The target was bacterial S-adenosylmethionine decarboxylase proenzyme.

Target sequence: MDTRGRHLLVEYHGCAEGLLDDLAAVEALMNRAAVAANTTVVASVFHPFQPQGVSGVVVIEESHLSIHTWPEYGYAAVDFYTCGQGIPEEAHAVLREGLGAERAEVMTIDRGLALRGRGCRVRAHVAEGSDGTVSYREPAPSESAPRPAARGEAAP

Starting binder sequence: GPDGTISPEEFREVKATMETHIARHNKIKAKYEATGKISLKNMLLADDGLSVIQDLYDQYGHLSPELREIAAKAIPIMREFVDHLKKHN

Backbone model:
């Protein structure tokens, strides 16, 4: 439990127009997300880019949250890294809603030294659609991986 | 600690952690059973709860029969729900 943490890597797609290039709004939303995750904000830095886009980090007592936006694609890449007292899934919920993202994709990762158990590993990969439907994603299959045959299809 | 002993304080902390995560998992399960729907947040939290209980079982189950029993009873139930979510979502 000394180094144990949870890391969420999040892809937000179809975000609301204008929001991803608004430095003050992105900063406020990221700080709100940190509070929702039951974490304590220590400091933050946010930087605007030319011609557009924002990058920022919120340092919390136990790790960080970060964001980089591509307003031209309505896309934001986010990570939430916290130890076991924080609830990064709550930060995701705040950001999904606040960014107006139409869909999201989340990869969850366990971090830390492997003491008597699991060390660093990918735990889950989940996607959320525009209608709120959620699905697990499998690792990408190799090109030769079989697929279930459709009824009536001839096998090769 | 995990050095082969558990203090009364450590026991209370681990037990409280187990109970908290089991209760959260059960609340998520009950909401899903009532609505037939699950948010991405709750799907991730259900998975996290199972992972936490499994890790605490692995770390402390051999140090305390009570902690072992709490985790051993919870894990199959929690895993069944997570597996169900994976099949239907």
């Amino acid at each position: 439990m000394d180094t144990r943490g949870r890391h969420l890597l999040v892809e937000y797609h179809g975000c609301a127009e204008g929001l991803l290039d608004d430095l003050a709004a992105v900063e406020a939303l990221m700080n709100r997300a940190a509070v929702a995750a039951n974490t304590t904000v220590v400091a933050s830095v946010f930087h605007p880019f030319q011609p557009q886009g924002v990058s920022g980090v919120v340092v919390i007592e136990e790790s960080h949250l970060s964001i980089h936006t591509w307003p031209e694609y309505g896309y934001a890449a986010v990570d939430f890294y916290t130890c076991g007292q924080g609830i990064p899934e709550e930060a995701h919920a705040v950001l999904r809603e606040g960014l107006g993202a139409e869909r999201a994709e989340v990869m969850t990762i366990d971090r830390g030294l492997a003491l008597r158990g699991r060390g660093c590993r990918v735990r889950a990969h989940v996607a959320e659609g525009s209608d709120g439907t959620v699905s697990y994603r499998e690792p990408a299959p190799s090109e030769s991986a079989p697929r279930p045959a459709a009824r009536g299809e001839a096998a090769p | 600690g995990p050095d082969g002993t558990i203090s009364p304080e450590e026991f209370r902390e681990v037990k409280a952690t187990m109970e908290t995560h089991i209760a959260r998992h059960n609340k998520i399960k009950a909401k899903y059973e009532a609505t037939g729907k699950i948010s991405l947040k709750n799907m991730l939290l259900a998975d996290d709860g199972l992972s936490v209980i499994q890790d605490l079982y692995d770390q402390y189950g051999h140090l305390s029969p009570e902690l072992r029993e709490i985790a051993a009873k919870a894990i199959p139930i929690m895993r069944e729900f997570v597996d169900h979510l994976k099949k239907h979502n």

All structures and effects described here are predictions from a structural model, unverified by experiment.

## Round 1

With the starting binder as the baseline, alanine in place of Ser39, phenylalanine in place of Leu44 and glutamate in place of Lys86 sharply lowered predicted affinity. Leu44, in the binder's second helix, had rested against the target's Glu89, Val106 and Val126, while Lys86, in the third, met target Tyr136. Loop residue Ser39 only grazed the target. The variant found no reliable pose, perhaps because the rigid ring fitted poorly.

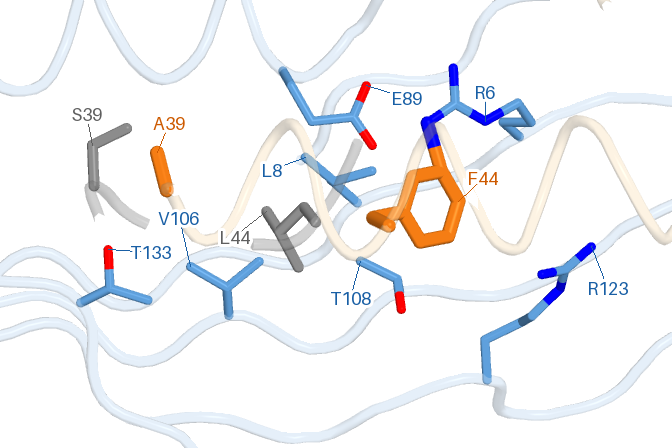
Phenylalanine at 44 and alanine at 39 near target Glu89, Val106 and Thr108, with old side chains gray, new ones orange and target residues blue. Each close-up shows one of several predicted models, with close polar atoms joined by dashes; a bond that most other predictions lack is treated as absent in the text.

## Round 2

When phenylalanine in place of Tyr60 and tyrosine in place of Lys86 were introduced, predicted binding declined. No dependable pose emerged. Binder Tyr60 had made no lasting target contact, so the change beside target Tyr136 was the more direct suspect.

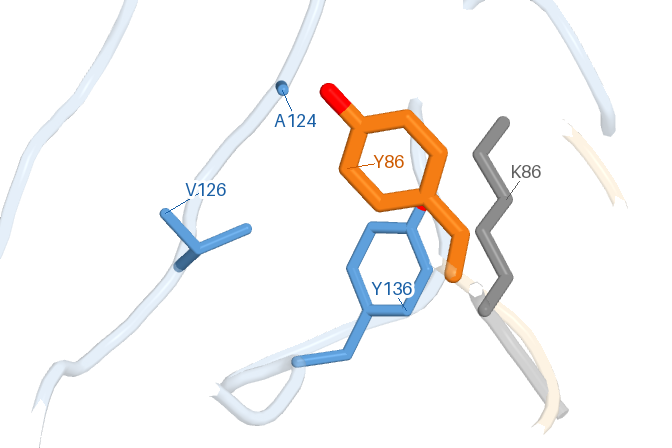
Tyrosine at 86 with target Val126 and Tyr136.

## Round 3

Swapping in glycine for Leu45, glutamate for Asp48 and serine for Asp58, all in the second helix, left a weaker predicted binder. Glu48 kept the salt bridge to target Arg6 but lay close to the like-charged target Glu89, which Gly45 hardly reached. The pose shifted and binder Leu44 lost target Val126, apparently outweighing new hydrogen bonds to the target's Arg116 and Arg118.

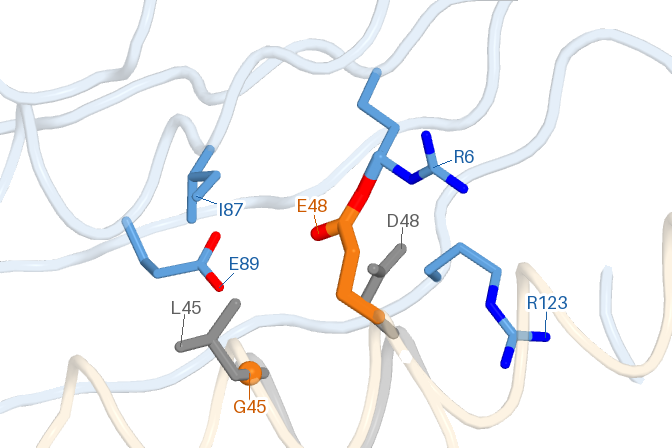
Glutamate at 48 and glycine at 45 with target Arg6 and Glu89.

## Round 4

Glycine in place of Leu44 and aspartate in place of Val52 greatly weakened modelled binding. The binder could not be placed reliably. Val52 had only brushed target Arg4, whereas glycine removed the side chain covering the target's valines and may also have loosened the helix.

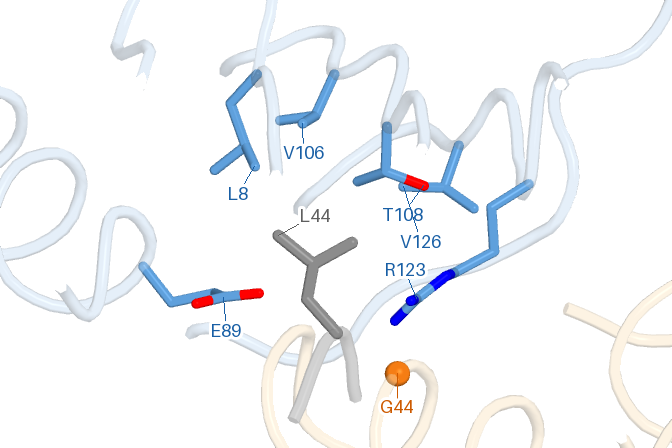
Glycine at 44 with target Glu89, Val106 and Val126.

## Round 5

Versus the running best, alanine in place of Leu44 with serine in place of Asp58 was predicted to bind far worse. The pose was again uncertain. Alanine suits a helix, so lost hydrophobic bulk was a likelier explanation than backbone flexibility.

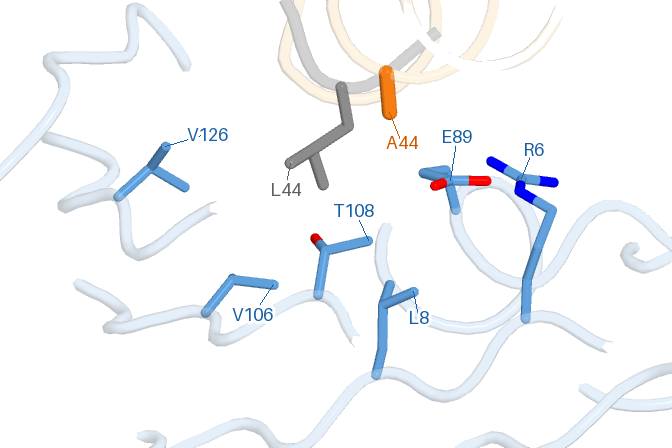
Alanine at 44 with target Val106 and Val126.

## Round 6

The change to asparagine in place of Asp48 and glutamate in place of Gln59 helped predicted binding, and both were carried forward. Asn48 exchanged the salt bridge with target Arg6 for a hydrogen bond, plausibly easing repulsion from target Glu89. Further along the helix, Glu59 formed a salt bridge with target Arg4, where glutamine had offered no charge.

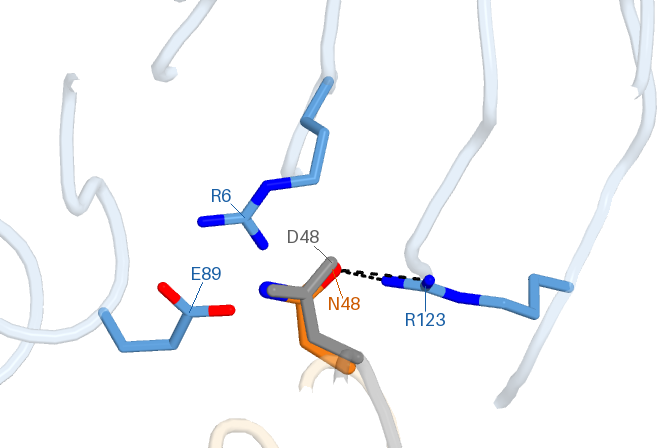
Asparagine at 48 with target Arg6, Glu89 and Arg123.

## Round 7

Against the new running best, glutamate in place of Lys41, glutamine in place of Leu44 and tyrosine in place of Leu45 sharply lowered predicted affinity. All three second-helix positions had touched target Glu89, and Lys41 had paired with target Glu90. Charge reversal and a polar group against the valines could each explain why no convincing pose remained.

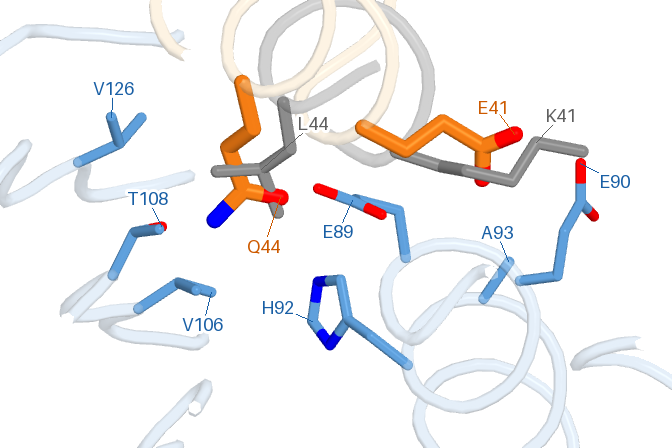
Glutamine at 44 and glutamate at 41 with target Glu89, Glu90 and Val106.

## Round 8

When methionine in place of Leu44 and glutamine in place of Ser51 were introduced, predicted binding held about steady, and the running best was retained. Met44 gave up target Val126 but reached the target's Leu8, His92 and Thr108, suggesting that a flexible hydrophobic chain could substitute for leucine. Gln51 still lay against target Arg123, without serine's hydrogen bond.

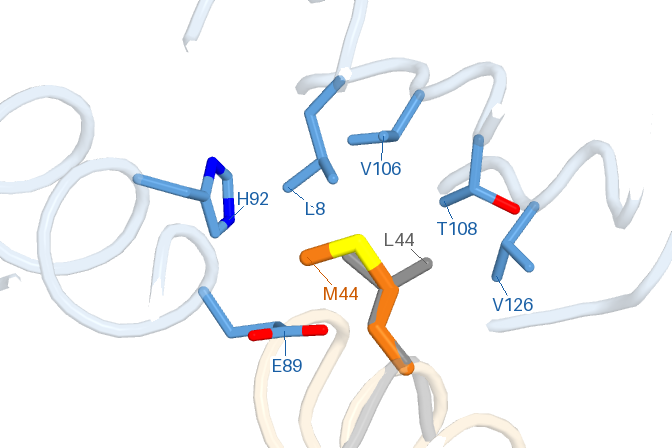
Methionine at 44 with target Leu8, His92, Val106 and Thr108.

## Round 9

Swapping in alanine for Leu40 and asparagine for His88 gave a stronger predicted binder, which became the running best. Early in the second helix, Ala40 kept the target's Glu128 and Val134 but relinquished its His92, Ala104, Val106 and Val126. Position 88 made no stable target contact either way. Although binder Glu59 gained contact with target Arg116, the contacts did not clearly explain the improvement.

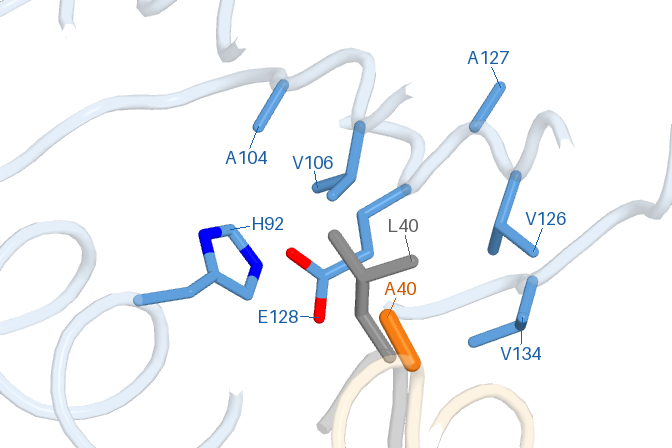
Alanine at 40 with target Val106, Glu128 and Val134.

## Round 10

Glutamate in place of Lys41 and alanine in place of Lys86 greatly weakened modelled binding. Ala86 still touched target Tyr136, but Glu41 turned the salt bridge with target Glu90 into a like-charge encounter, and the pose moved. Repulsion from this acidic target helix was the probable cause.

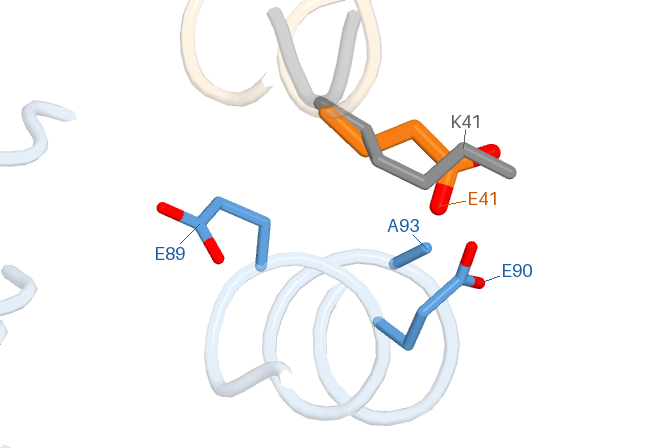
Glutamate at 41 with target Glu89, Glu90 and Ala93.

## Round 11

Versus the running best, alanine in place of Leu44 with tyrosine in place of Glu59 was predicted to bind far worse. No reliable pose was found. The pair removed both the bulk against the target's valines and the charge that paired with its Arg4.

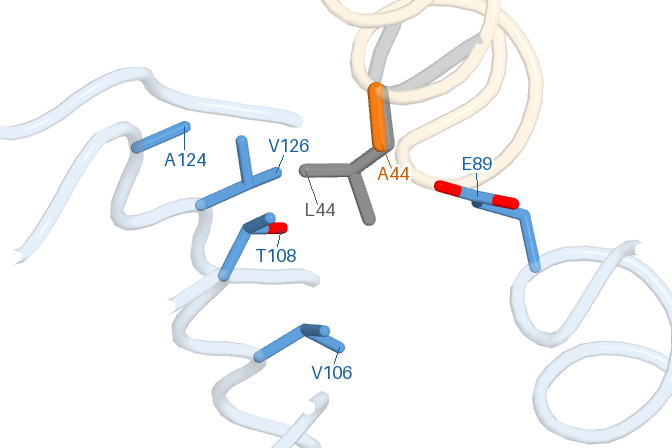
Alanine at 44 near target Val106 and Val126, with the variant laid onto the earlier design's pose.

## Round 12

The change to tryptophan in place of Leu44, tyrosine in place of Leu45 and proline in place of Asn89 badly hurt predicted binding. The pose became uncertain. Neighbouring rings may have crowded target Glu89, and proline lacks the amide hydrogen that binder Asn89 may have used in its backbone bond with target Tyr136.

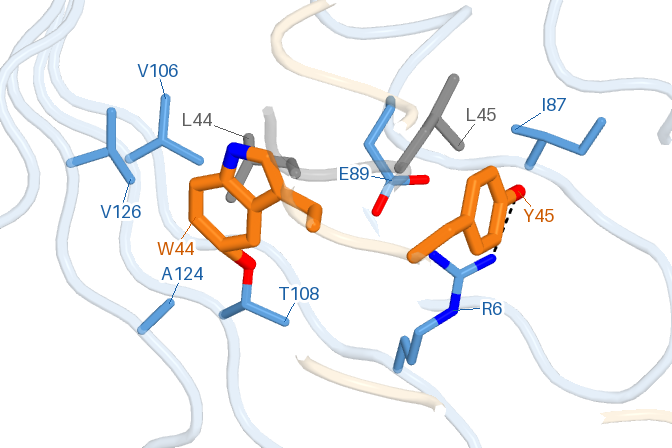
Tryptophan at 44 and tyrosine at 45 with target Glu89, Val106 and Val126.

## Round 13

With the running best as the baseline, aspartate in place of Asn48 and glutamine in place of Glu59 lowered predicted affinity. This reversal of round 6 gave Asp48 salt bridges to the target's Arg4, Arg6 and Arg123, but set it near target Glu89. Gln59 lost target Arg4 and Arg116, and binder Arg24 approached the like-charged target Arg6. The placement of charge seemed to matter more than added salt bridges.

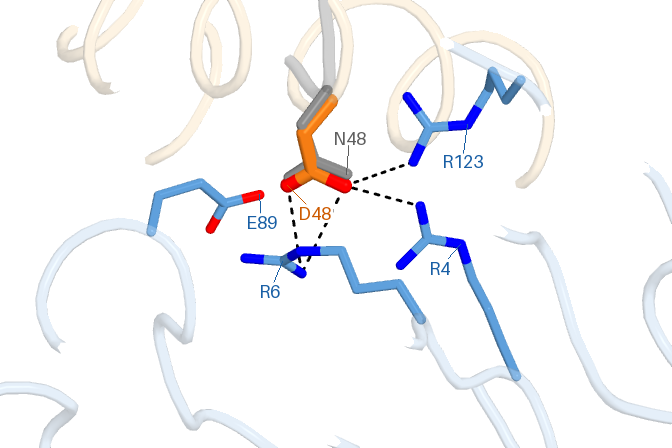
Aspartate at 48 with target Arg4, Arg6, Glu89 and Arg123.

## Round 14

When arginine in place of Lys41 and tryptophan in place of Glu59 were introduced, predicted binding declined steeply. Arg41 preserved lysine's contacts, including the bridge to target Glu90. Trp59 traded the target's Arg4 and Arg116 for its Met1 and Leu115. Losing that acid was the likelier cause, despite new polar contacts from binder Asp58 and His62.

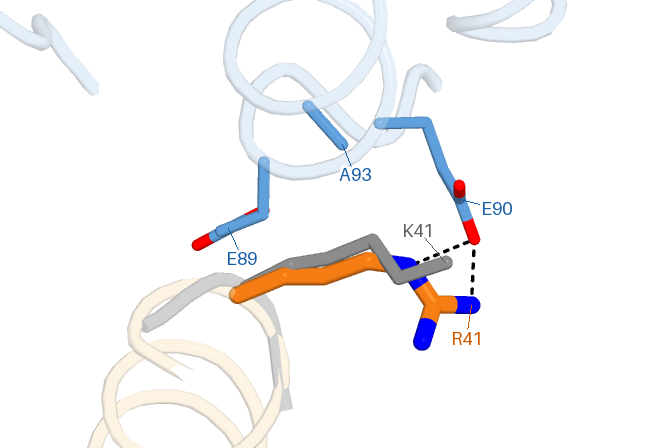
Arginine at 41 with target Glu89, Glu90 and Ala93.

## Round 15

Swapping in phenylalanine for Met43, aspartate for Glu59 and glycine for Ala72 left a stronger predicted binder, and all three were carried forward. Phe43 met the target's Val126 and Tyr136, as methionine had, while third-helix Gly72 stayed off the interface. The shorter Asp59 formed salt bridges with both Arg4 and Arg116 in the target's loops, a plausible but unisolated source of the gain.

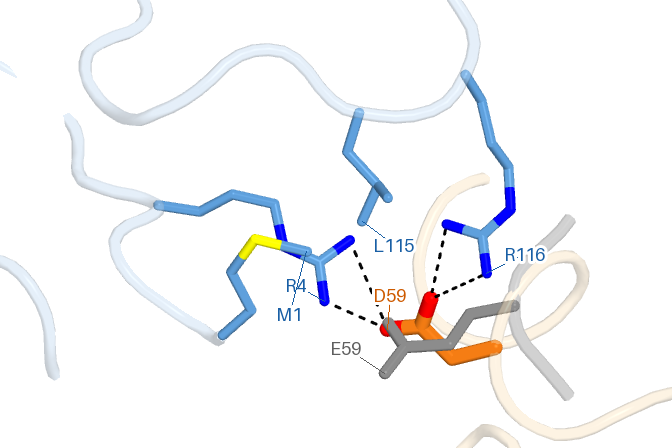
Aspartate at 59 with target Arg4 and Arg116.

## Round 16

Tyrosine in place of Asp47 and glutamine in place of Asn48 greatly weakened modelled binding. In mid-helix, Tyr47 exchanged a salt bridge to target Arg123 for packing against it and the target's Ala124 and Tyr136. Gln48 still bonded to target Arg6 but no longer to Arg123. Binder Asp55 and Asp59 also lost their bridges to target Arg4, which the added packing apparently could not offset.

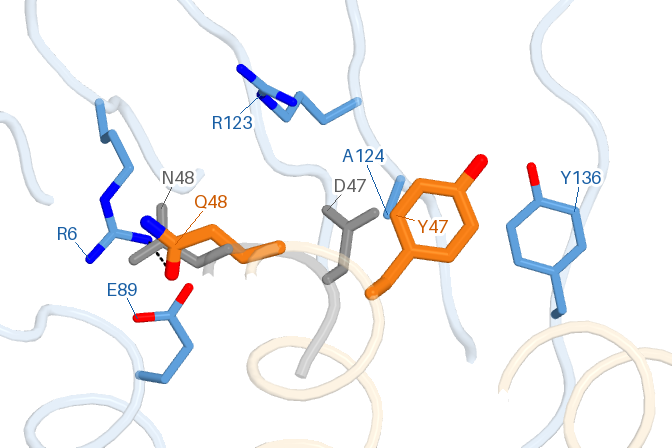
Glutamine at 48 and tyrosine at 47 with target Arg6, Arg123 and Tyr136.

## Round 17

Versus the running best, isoleucine in place of Phe43, tyrosine in place of Leu45 and tryptophan in place of Asp59 together were predicted to bind far worse. No trustworthy pose remained. Tryptophan again removed the acid facing target Arg4 and Arg116, though altered packing at binder positions 43 and 45 may have contributed.

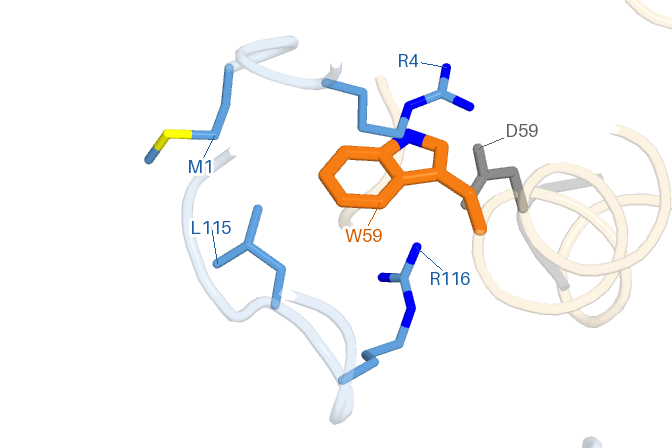
Tryptophan at 59 with target Met1, Arg4, Leu115 and Arg116.

## Round 18

The change to asparagine in place of Asp47 and aspartate in place of Lys86 badly hurt predicted binding. Asn47 lost the bridge to target Arg123, and both new residues only skimmed target Tyr136. The pose shifted, costing binder Asn48 and Asp55 contacts with target arginines. As in round 16, the acid at 47 may have been holding the helix in register.

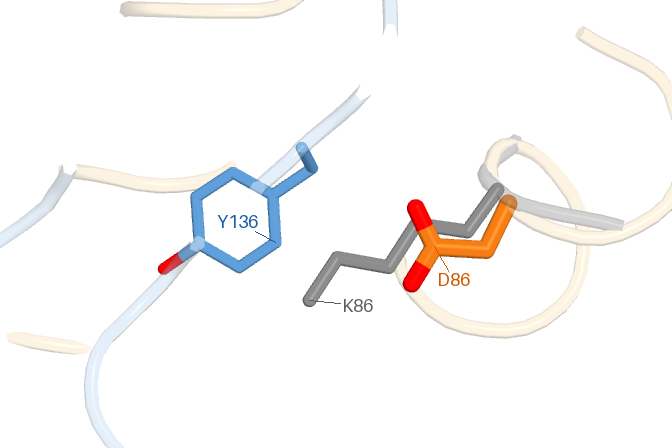
Aspartate at 86 with target Tyr136, with the old binder laid onto the new pose.

## What the predictions favored

The best design came from round 15. It carried Ala40, Phe43, Asn48, Asp59, Gly72 and Asn88, had a confidently modelled interface and was predicted to bind far better than the start.

Final binder sequence: GPDGTISPEEFREVKATMETHIARHNKIKAKYEATGKISAKNFLLADNGLSVIQDLYDDYGHLSPELREIAGKAIPIMREFVDHLKKNN

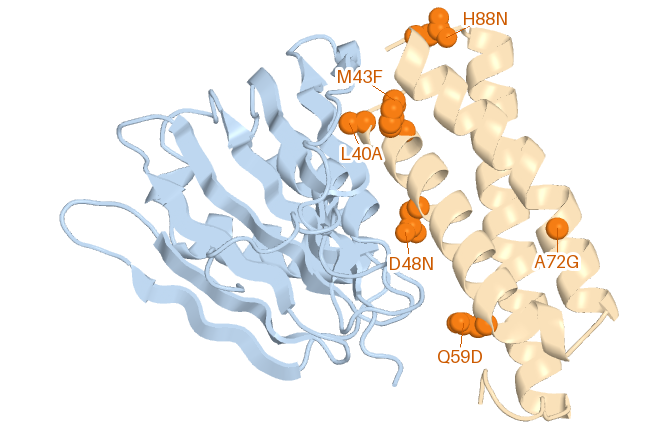
The final complex, with the target pale blue, the binder pale orange and side chains differing from the start as orange spheres.

Although substitutions were never tested singly, the predictions favored a second helix matched to the target's changing surface. They preferred a positive charge at binder position 41 facing target Glu90, leucine or methionine at 44 against target Val106, and hydrophobic residues at 43 and 45, while alanine sufficed at 40. Acids at 47, 55 and 59 met the target's arginines, with neutral asparagine at 48 near target Arg6 and Glu89. Binder Lys86 and the Asn89 backbone held target Tyr136. The models argued against small, polar or aromatic residues at 44, acids at 41 or 48, tyrosine at 45, replacing Lys86, and losing the charge at 47 or 59.